# Refining a minibinder against a DeoR family regulator

The target is a DeoR family transcriptional regulator from Gammaproteobacteria.

Target sequence: MTRQCIQQVHFSKAFIGIDGWQPETGFTGRDMMRTDVVNAVLEKECEAIVLTDSSKFGAVHSYSIGPVERFNRVITDSKIRASDLMYLEHSKLTVHVVDI

Starting binder: MSKKARLLLRAYIALALALDGIDVEEARKKAEEYVKALENGEKEEEKEEILKGGVIFQVGNDPIELVGVKDPEKLFEIMDEFIKENILNR

Structure prediction before any mutation:
Amino acid sequence: MTRQCIQQVHFSKAFIGIDGWQPETGFTGRDMMRTDVVNAVLEKECEAIVLTDSSKFGAVHSYSIGPVERFNRVITDSKIRASDLMYLEHSKLTVHVVDI
Amino acid sequence: MSKKARLLLRAYIALALALDGIDVEEARKKAEEYVKALENGEKEEEKEEILKGGVIFQVGNDPIELVGVKDPEKLFEIMDEFIKENILNR
């Protein structure tokens, strides 16, 4: 009943994990049930924050989460490829890259 | 609550507070207080106040599942370095 629980909870920020991202496919998930939870969270009026390690950039998985425009911020580490970072920096996302 | 889960929940709360503009050292202190209150079974009113701040959305029984990070220690590294960048290296 996870989707129904999300609809009953009030929150201002959501930290959202992803399994993959490419410019052409957007963010993607590996697990149908977890991806459905993410989509339910994105239907709420909240600040959507991707929080992930950089190994996810360049991967593609089966379940669509959506384009960068569904999110407000991304936080990832400095091992992100320059081409991926450039794409994200030219989008409307606020990008936080942290040294690790 | 496991030691790893406690540390990750604390990091999430601190990060969310810092993104709201709270000083990062204060955010770390508040996060520690919240986690201790949860572990001690403190009043539900205090829990509701923290959750109304929108810091953590819980999915199932473990709030870190929503983020999808499979290595909690990697998530710690990202969060800790973000906190350092926003205090010490502005």
């Amino acid at each position: 009943m996870t989707r129904q629980c999300i609809q009953q909870v009030h929150f201002s920020k959501a930290f959202i994990g992803i399994d993959g991202w490419q410019p052409e496919t957007g963010f993607t998930g590996r697990d149908m049930m977890r991806t459905d939870v993410v989509n339910a969270v994105l239907e709420k009026e909240c600040e959507a924050i991707v929080l992930t390690d950089s190994s996810k950039f360049g991967a593609v998985h089966s379940y669509s989460i959506g384009p960068v425009e569904r999110f407000n911020r991304v936080i990832t580490d400095s091992k992100i490829r320059a081409s991926d970072l450039m794409y994200l920096e030219h989008s409307k996302l606020t990008v936080h890259v942290v040294d690790i | 609550m496991s030691k790893k889960a406690r540390l990750l929940l604390r990091a999430y709360i601190a990060l969310a507070l810092a993104l709201d503009g709270i000083d990062v050292e204060e955010a770390r202190k508040k996060a520690e207080e919240y986690v201790k209150a949860l572990e001690n079974g403190e009043k539900e009113e205090e829990k509701e106040e923290i959750l109304k701040g929108g810091v953590i959305f819980q999915v199932g029984n473990d709030p870190i599942e929503l983020v999808g990070v499979k290595d909690p220690e990697k998530l710690f590294e990202i969060m800790d370095e973000f906190i350092k960048e926003n205090i010490l290296n502005r």

All structures and outcomes here are computational predictions, with no experiment to confirm them.

## E81->K

The binder's E81, in helix 3, rests against the target's V98 and I100. Reversing its charge is predicted to be tolerated, with no clear change, so the starting design stays the parent, the design on which candidates are built. Lysine keeps both contacts and hydrogen bonds to the backbone of target D99, suggesting that charge matters little here.

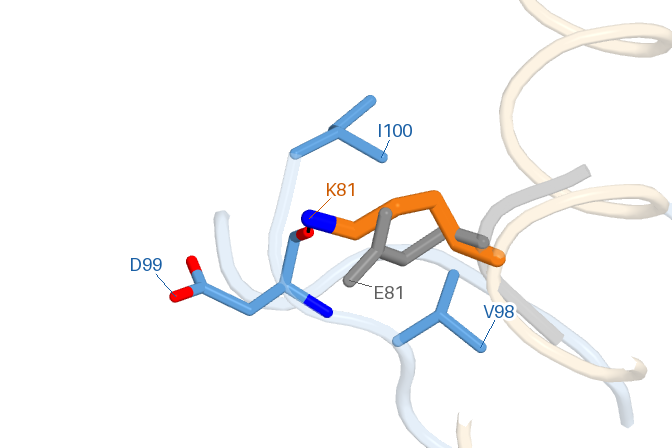
E81->K, with the old side chain gray, the new one orange and target V98, D99 and I100 blue. Dashes in these pictures mark polar contacts in a single prediction; the description keeps to bonds found in a majority of the models.

## L15->V

In binder helix 1, L15 sits against target F15 and I75. The valine candidate scores below the parent. It cannot be placed reliably on the target, perhaps because valine is too short for this hydrophobic patch.

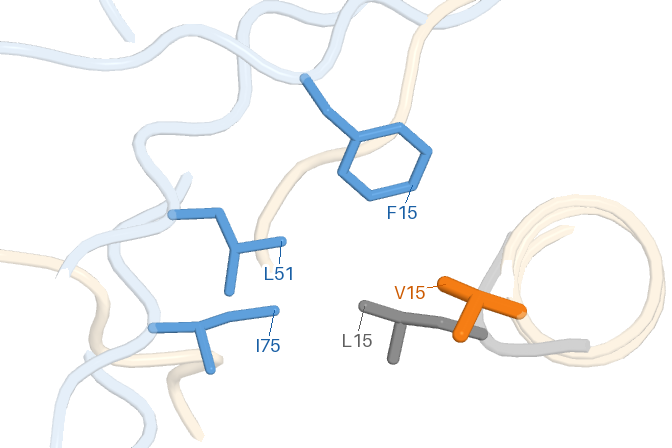
L15->V laid onto the parent's pose, near target F15, L51 and I75.

## D20->E + G54->K

Both binder residues engage target K13: D20 through a salt bridge, and the loop residue G54 through a backbone hydrogen bond. The pair underperforms in silico, and its binding mode is uncertain. A longer acid may misplace the charge, or the loop may need glycine's flexibility.

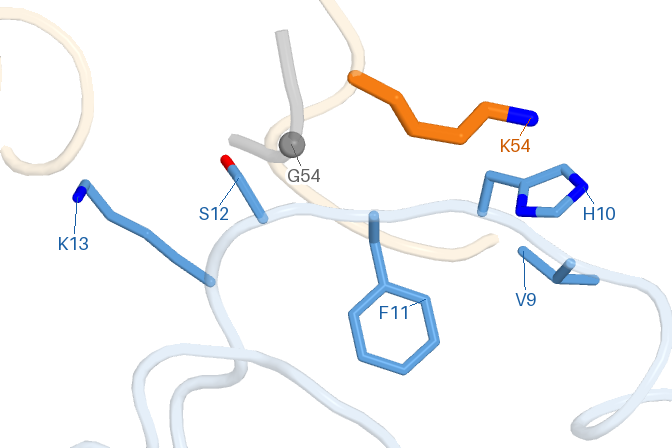
G54->K beside target V9 through K13.

## P63->K + L66->I

On binder strand 2, P63 has no lasting target contact, while L66 touches target V41 and pairs with the backbone of G17. This candidate outperforms the parent in silico and replaces it.

The binder shifts position. Its K63 meets target F11 and pairs with the backbone of S12, while binder I64 settles against target F15, which I66 only grazes. Proline lacks a backbone NH, so removing it may help the strands pair, though either replacement could be responsible.

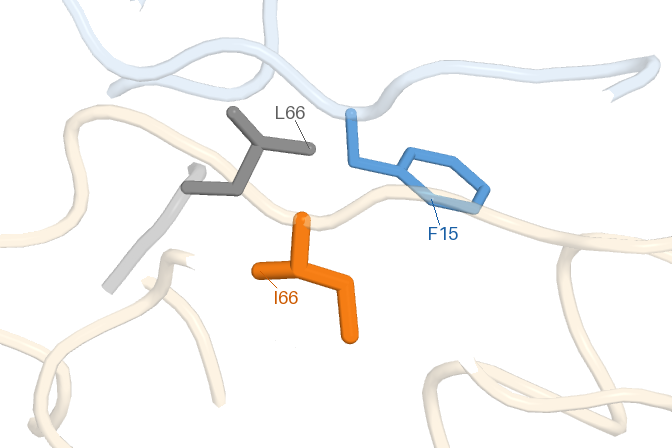
L66->I near target F15, with the old binder laid onto the new pose.

## D62->N + K70->S

Binder D62, on strand 2, just brushes target S12. The binder's loop residue K70 forms a salt bridge with target D19, but also lies by the positive R30 and R34. Together the replacements score far above the parent and are carried forward.

N62 hydrogen bonds to target S12 and K13, and binder K63 gains a backbone bond to K13. S70 makes only faint contacts. Better strand pairing, relief of charge repulsion, or both may outweigh the lost salt bridge.

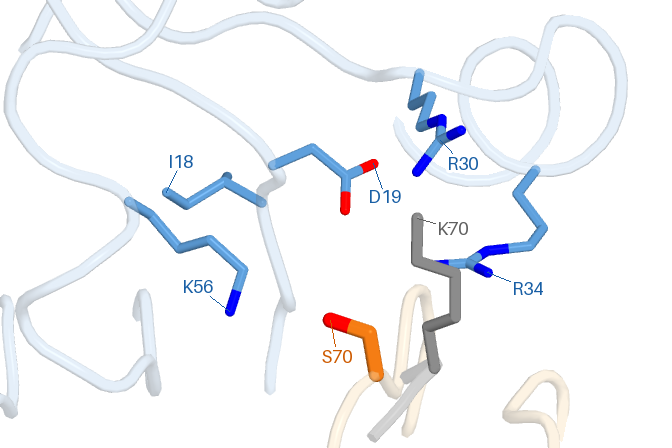
K70->S among target I18, D19, R30, R34 and K56.

## I78->V

From binder helix 3, I78 reaches target D53, D77 and V98. Trimming it to valine is predicted to be damaging. V78 touches target D53 and T76 but loses the other two, so the extra carbon probably provides useful reach.

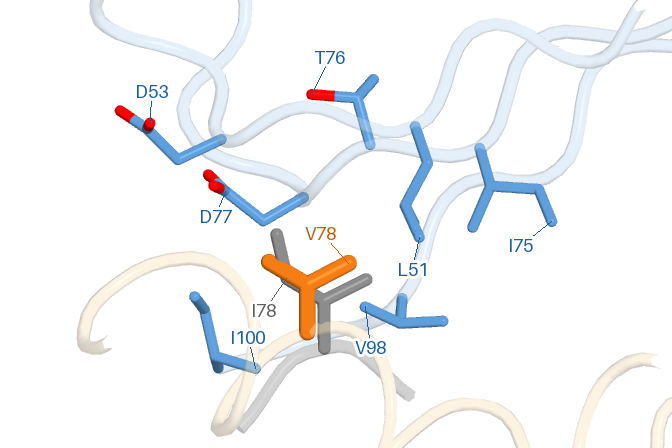
I78->V facing target D53, T76, D77 and V98.

## L15->Y + G54->L

Binder L15 still lies on target F15 and I75, whereas G54 now only skims target M1. The candidate scores far below the parent. No dependable arrangement emerges; tyrosine may be too bulky, or leucine may strain the loop.

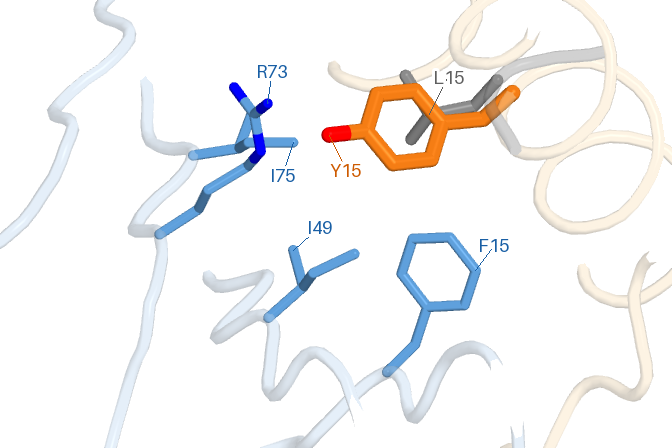
L15->Y near target F15, I49, R73 and I75.

## E81->Y + F82->R

In binder helix 3, E81 contacts target V98 and I100, and F82 covers target I75, H96 and V98. Replacing both is predicted to be severely damaging. Y81 has no stable contact, and R82 hardly reaches target V98. Putting a charge on a largely hydrophobic surface is a plausible cost, but the tyrosine may contribute too.

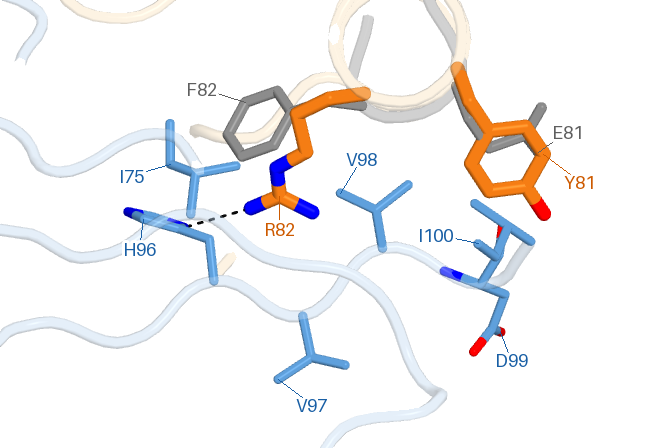
E81->Y + F82->R opposite target I75, H96, V98 and I100.

## Y12->W

Y12, in binder helix 1, leans on target F15 and L51. Tryptophan probably underperforms in silico, though the result is uncertain. The larger ring keeps the same partners, so its contacts offer no clear explanation. The parent keeps tyrosine.

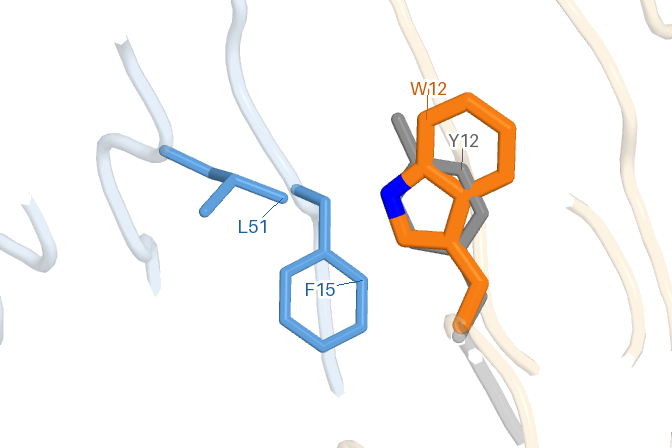
Y12->W beside target F15 and L51.

## L15->K + N62->T

This candidate alters binder L15, the partner of target F15 and I75, and binder N62, which hydrogen bonds to target S12 and K13. It scores far below the parent, with no trustworthy placement. Burying lysine among hydrophobic residues is likely costly, and threonine may not reproduce asparagine's bonds.

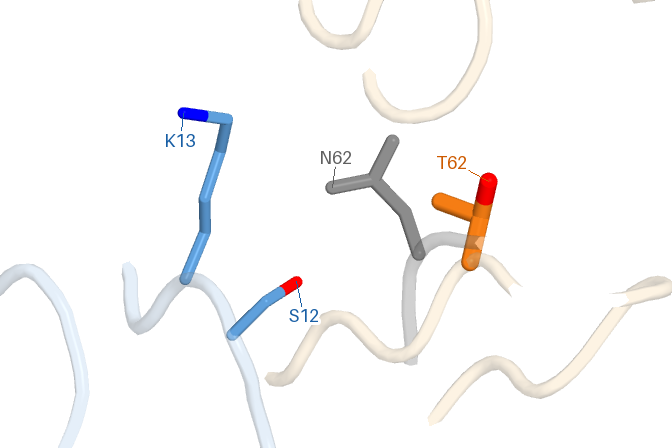
N62->T next to target S12 and K13.

## E65->I

Binder E65, on strand 2, pairs with the backbone of target K13 and F15, while its side chain lies among target F11, A14 and V41. Isoleucine is predicted to be highly advantageous, and this candidate becomes the parent.

I65 keeps the same partners, so the gain likely comes from chemistry: a nonpolar side chain that favors strands replaces a charge in a hydrophobic pocket. Elsewhere, binder S70 gains a hydrogen bond to target D19, while binder N62 and K63 lose theirs to target K13.

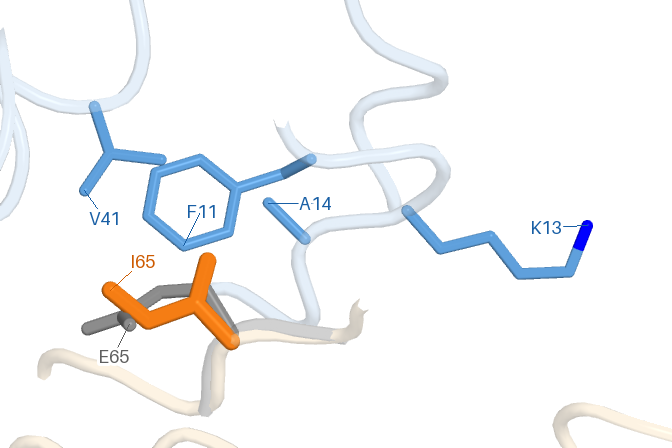
E65->I among target F11, K13, A14 and V41.

## L15->A

Alanine removes most of the binder side chain that spans target F15 and I75. The candidate underperforms badly in silico. A15 loses target I75 and scarcely meets F15, which suggests that leucine's bulk is needed to fill this space.

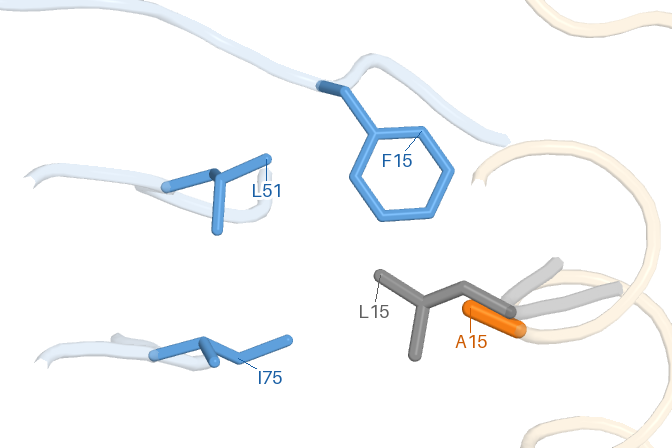
L15->A near target F15, L51 and I75.

## K74->E + E77->A

On binder helix 3, K74 rests on target D53, and E77 on target I100. The double replacement scores below the parent. E74 gains a salt bridge to target K56 but sits beside the negative D53, and A77 nearly loses touch with target I100. Repulsion or reduced packing may cost more than the bridge returns.

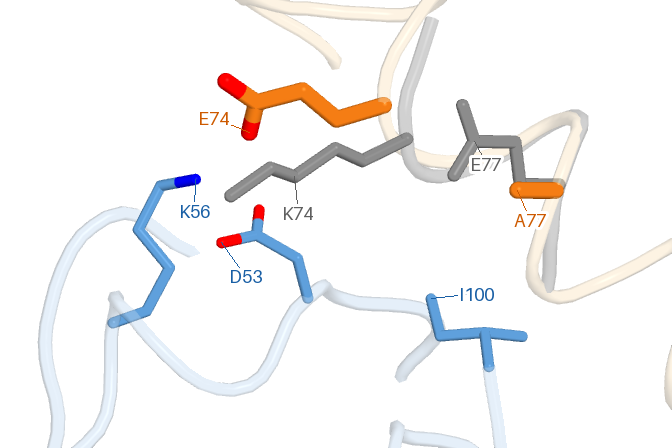
K74->E + E77->A with target D53, K56 and I100.

## I66->E

I66, on binder strand 2, now lies against target F15. Glutamate here is predicted to be damaging. It still touches that residue, but a carboxylate is probably a poor neighbor for an aromatic ring. Binder I78 also loses target T76 and I100.

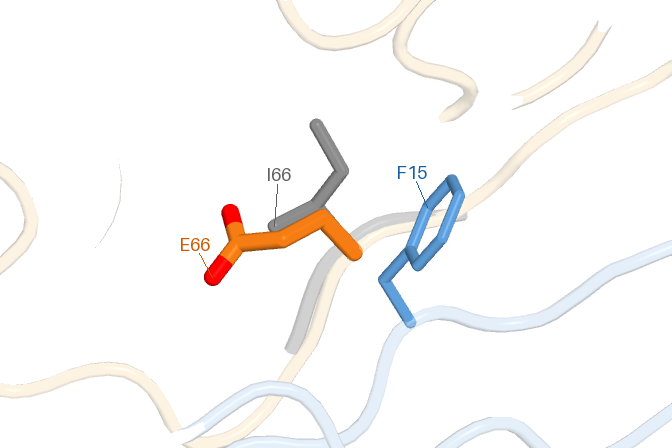
I66->E beside target F15.

## L19->A + E48->P

Binder L19, in helix 1, contacts target F15 and R73; binder E48, in a loop, has no consistent partner. The pair underperforms in silico. A19 is left with a backbone hydrogen bond to target R73, and binder Y12 and L15 lose contacts too. The smaller side chain may unseat helix 1, although proline could also disturb the fold.

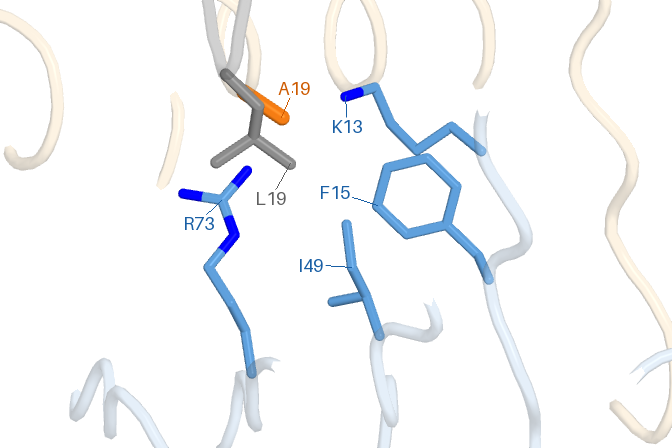
L19->A facing target K13, F15, I49 and R73.

## D20->S + I65->V

Binder D20 forms a salt bridge with target K13, close to the negative E47, and binder I65 fills the pocket of target F11, A14 and V41. Shrinking both gives a candidate that scores below the parent. S20 gives up the bridge, and V65 keeps its backbone pairing but misses target V41. Either loss could explain the drop.

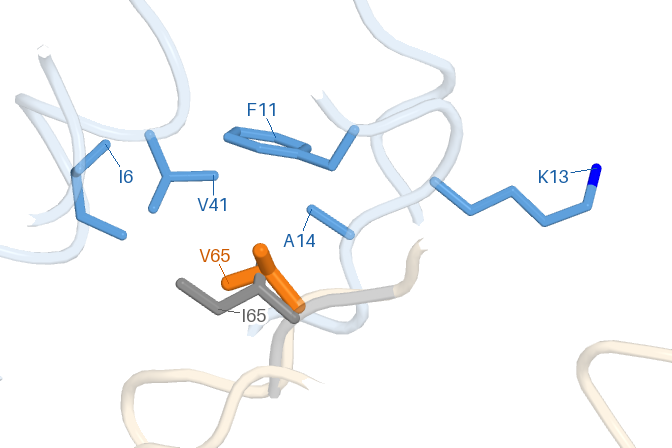
I65->V among target I6, F11, K13, A14 and V41.

## L19->I + I64->L

Here two binder residues switch isomers: L19, which touches target F15 and R73, and I64, which touches target K13 and F15. The swap is predicted to be very damaging. I19 keeps its partners and adds target K13, while L64 loses target F15. Side chain branching may matter, but these modest contact changes do not explain so large a drop.

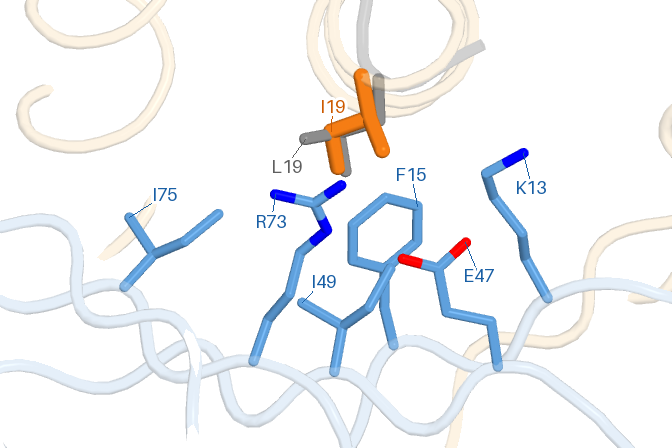
L19->I near target K13, F15 and R73.

## A16->P + N62->L

Binder A16, in helix 1, tucks against target K13 and F15, and binder N62 hydrogen bonds to target S12. This candidate scores far below the parent. P16 retains only target F15, L62 touches target S12 without the bond, and binder Y12 loses its packing. Proline may distort the helix, with the missing hydrogen bond a possible further cost.

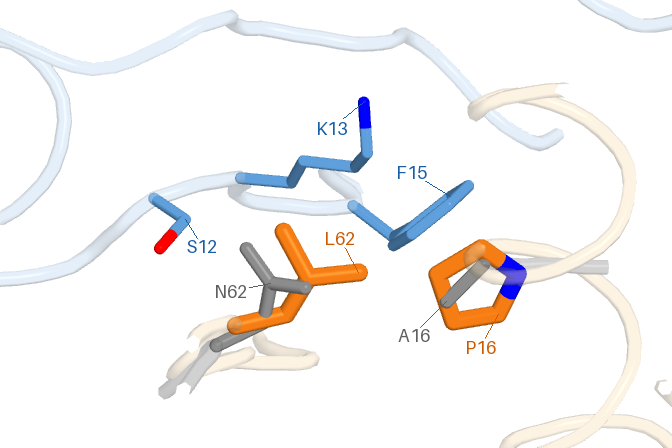
A16->P + N62->L with target S12, K13 and F15.

## L15->Q + I78->R

Binder L15 covers target F15 and I75, while binder I78 nestles among target D53, T76, D77, V98 and I100. The combination underperforms heavily in silico, and its position on the target is unresolved. Both sites probably prefer nonpolar packing, despite the acids available to arginine.

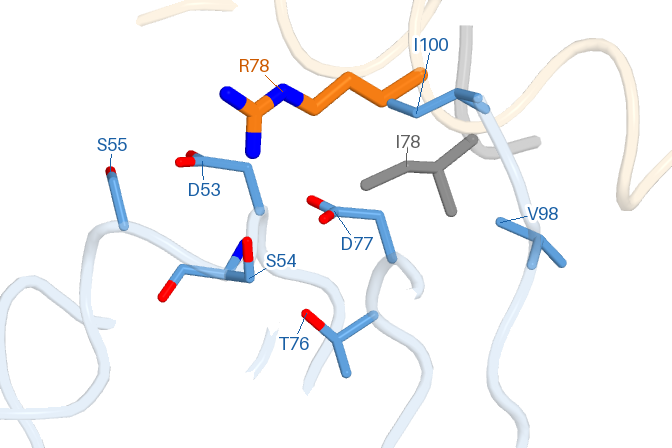
I78->R laid onto the parent's pose, near target D53, T76, D77, V98 and I100.

## What this target wants from a binder

The best design carries P63->K + L66->I, D62->N + K70->S, and E65->I. It scores far above the start, with a confidently predicted interface.

Final binder: MSKKARLLLRAYIALALALDGIDVEEARKKAEEYVKALENGEKEEEKEEILKGGVIFQVGNNKIIIVGVSDPEKLFEIMDEFIKENILNR

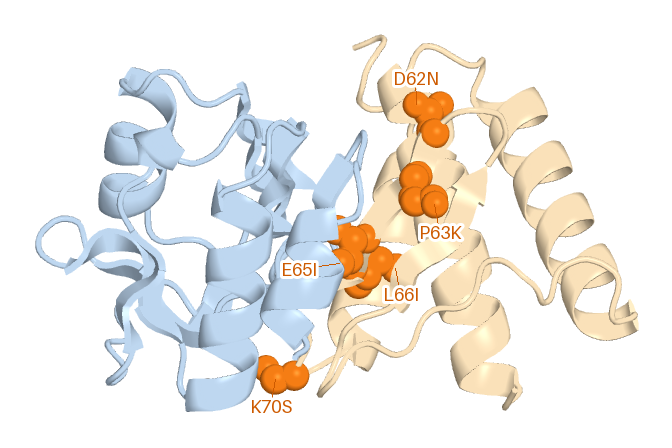
The final complex, with the target pale blue, the binder pale orange and the changed side chains as orange spheres.

The predictions favor a binder strand, spanning positions 63 to 67, that pairs with the target's backbone from S12 to G17. The clearest single gain is isoleucine at binder position 65, facing target F11, A14 and V41. Binder I64 and I66 add nonpolar cover for target F15. The binder's polar N62 and small, neutral S70 are favored as a pair.

Two binder helices complete the modelled interface. Helix 1 surrounds target F15 with Y12, L15, A16 and L19, and supplies D20 for a salt bridge to target K13. Helix 3 sets the bulky hydrophobic I78 and F82 around target V98, while binder position 81 accepts either charge.

The predictions argue against shrinking binder L15 or I78, or placing an acid at 65 or 66. Paired replacements suggest, less directly, avoiding proline in helix 1, charges on the hydrophobic anchors and an acid beside target D53. Even leucine and isoleucine should not be assumed interchangeable around target F15.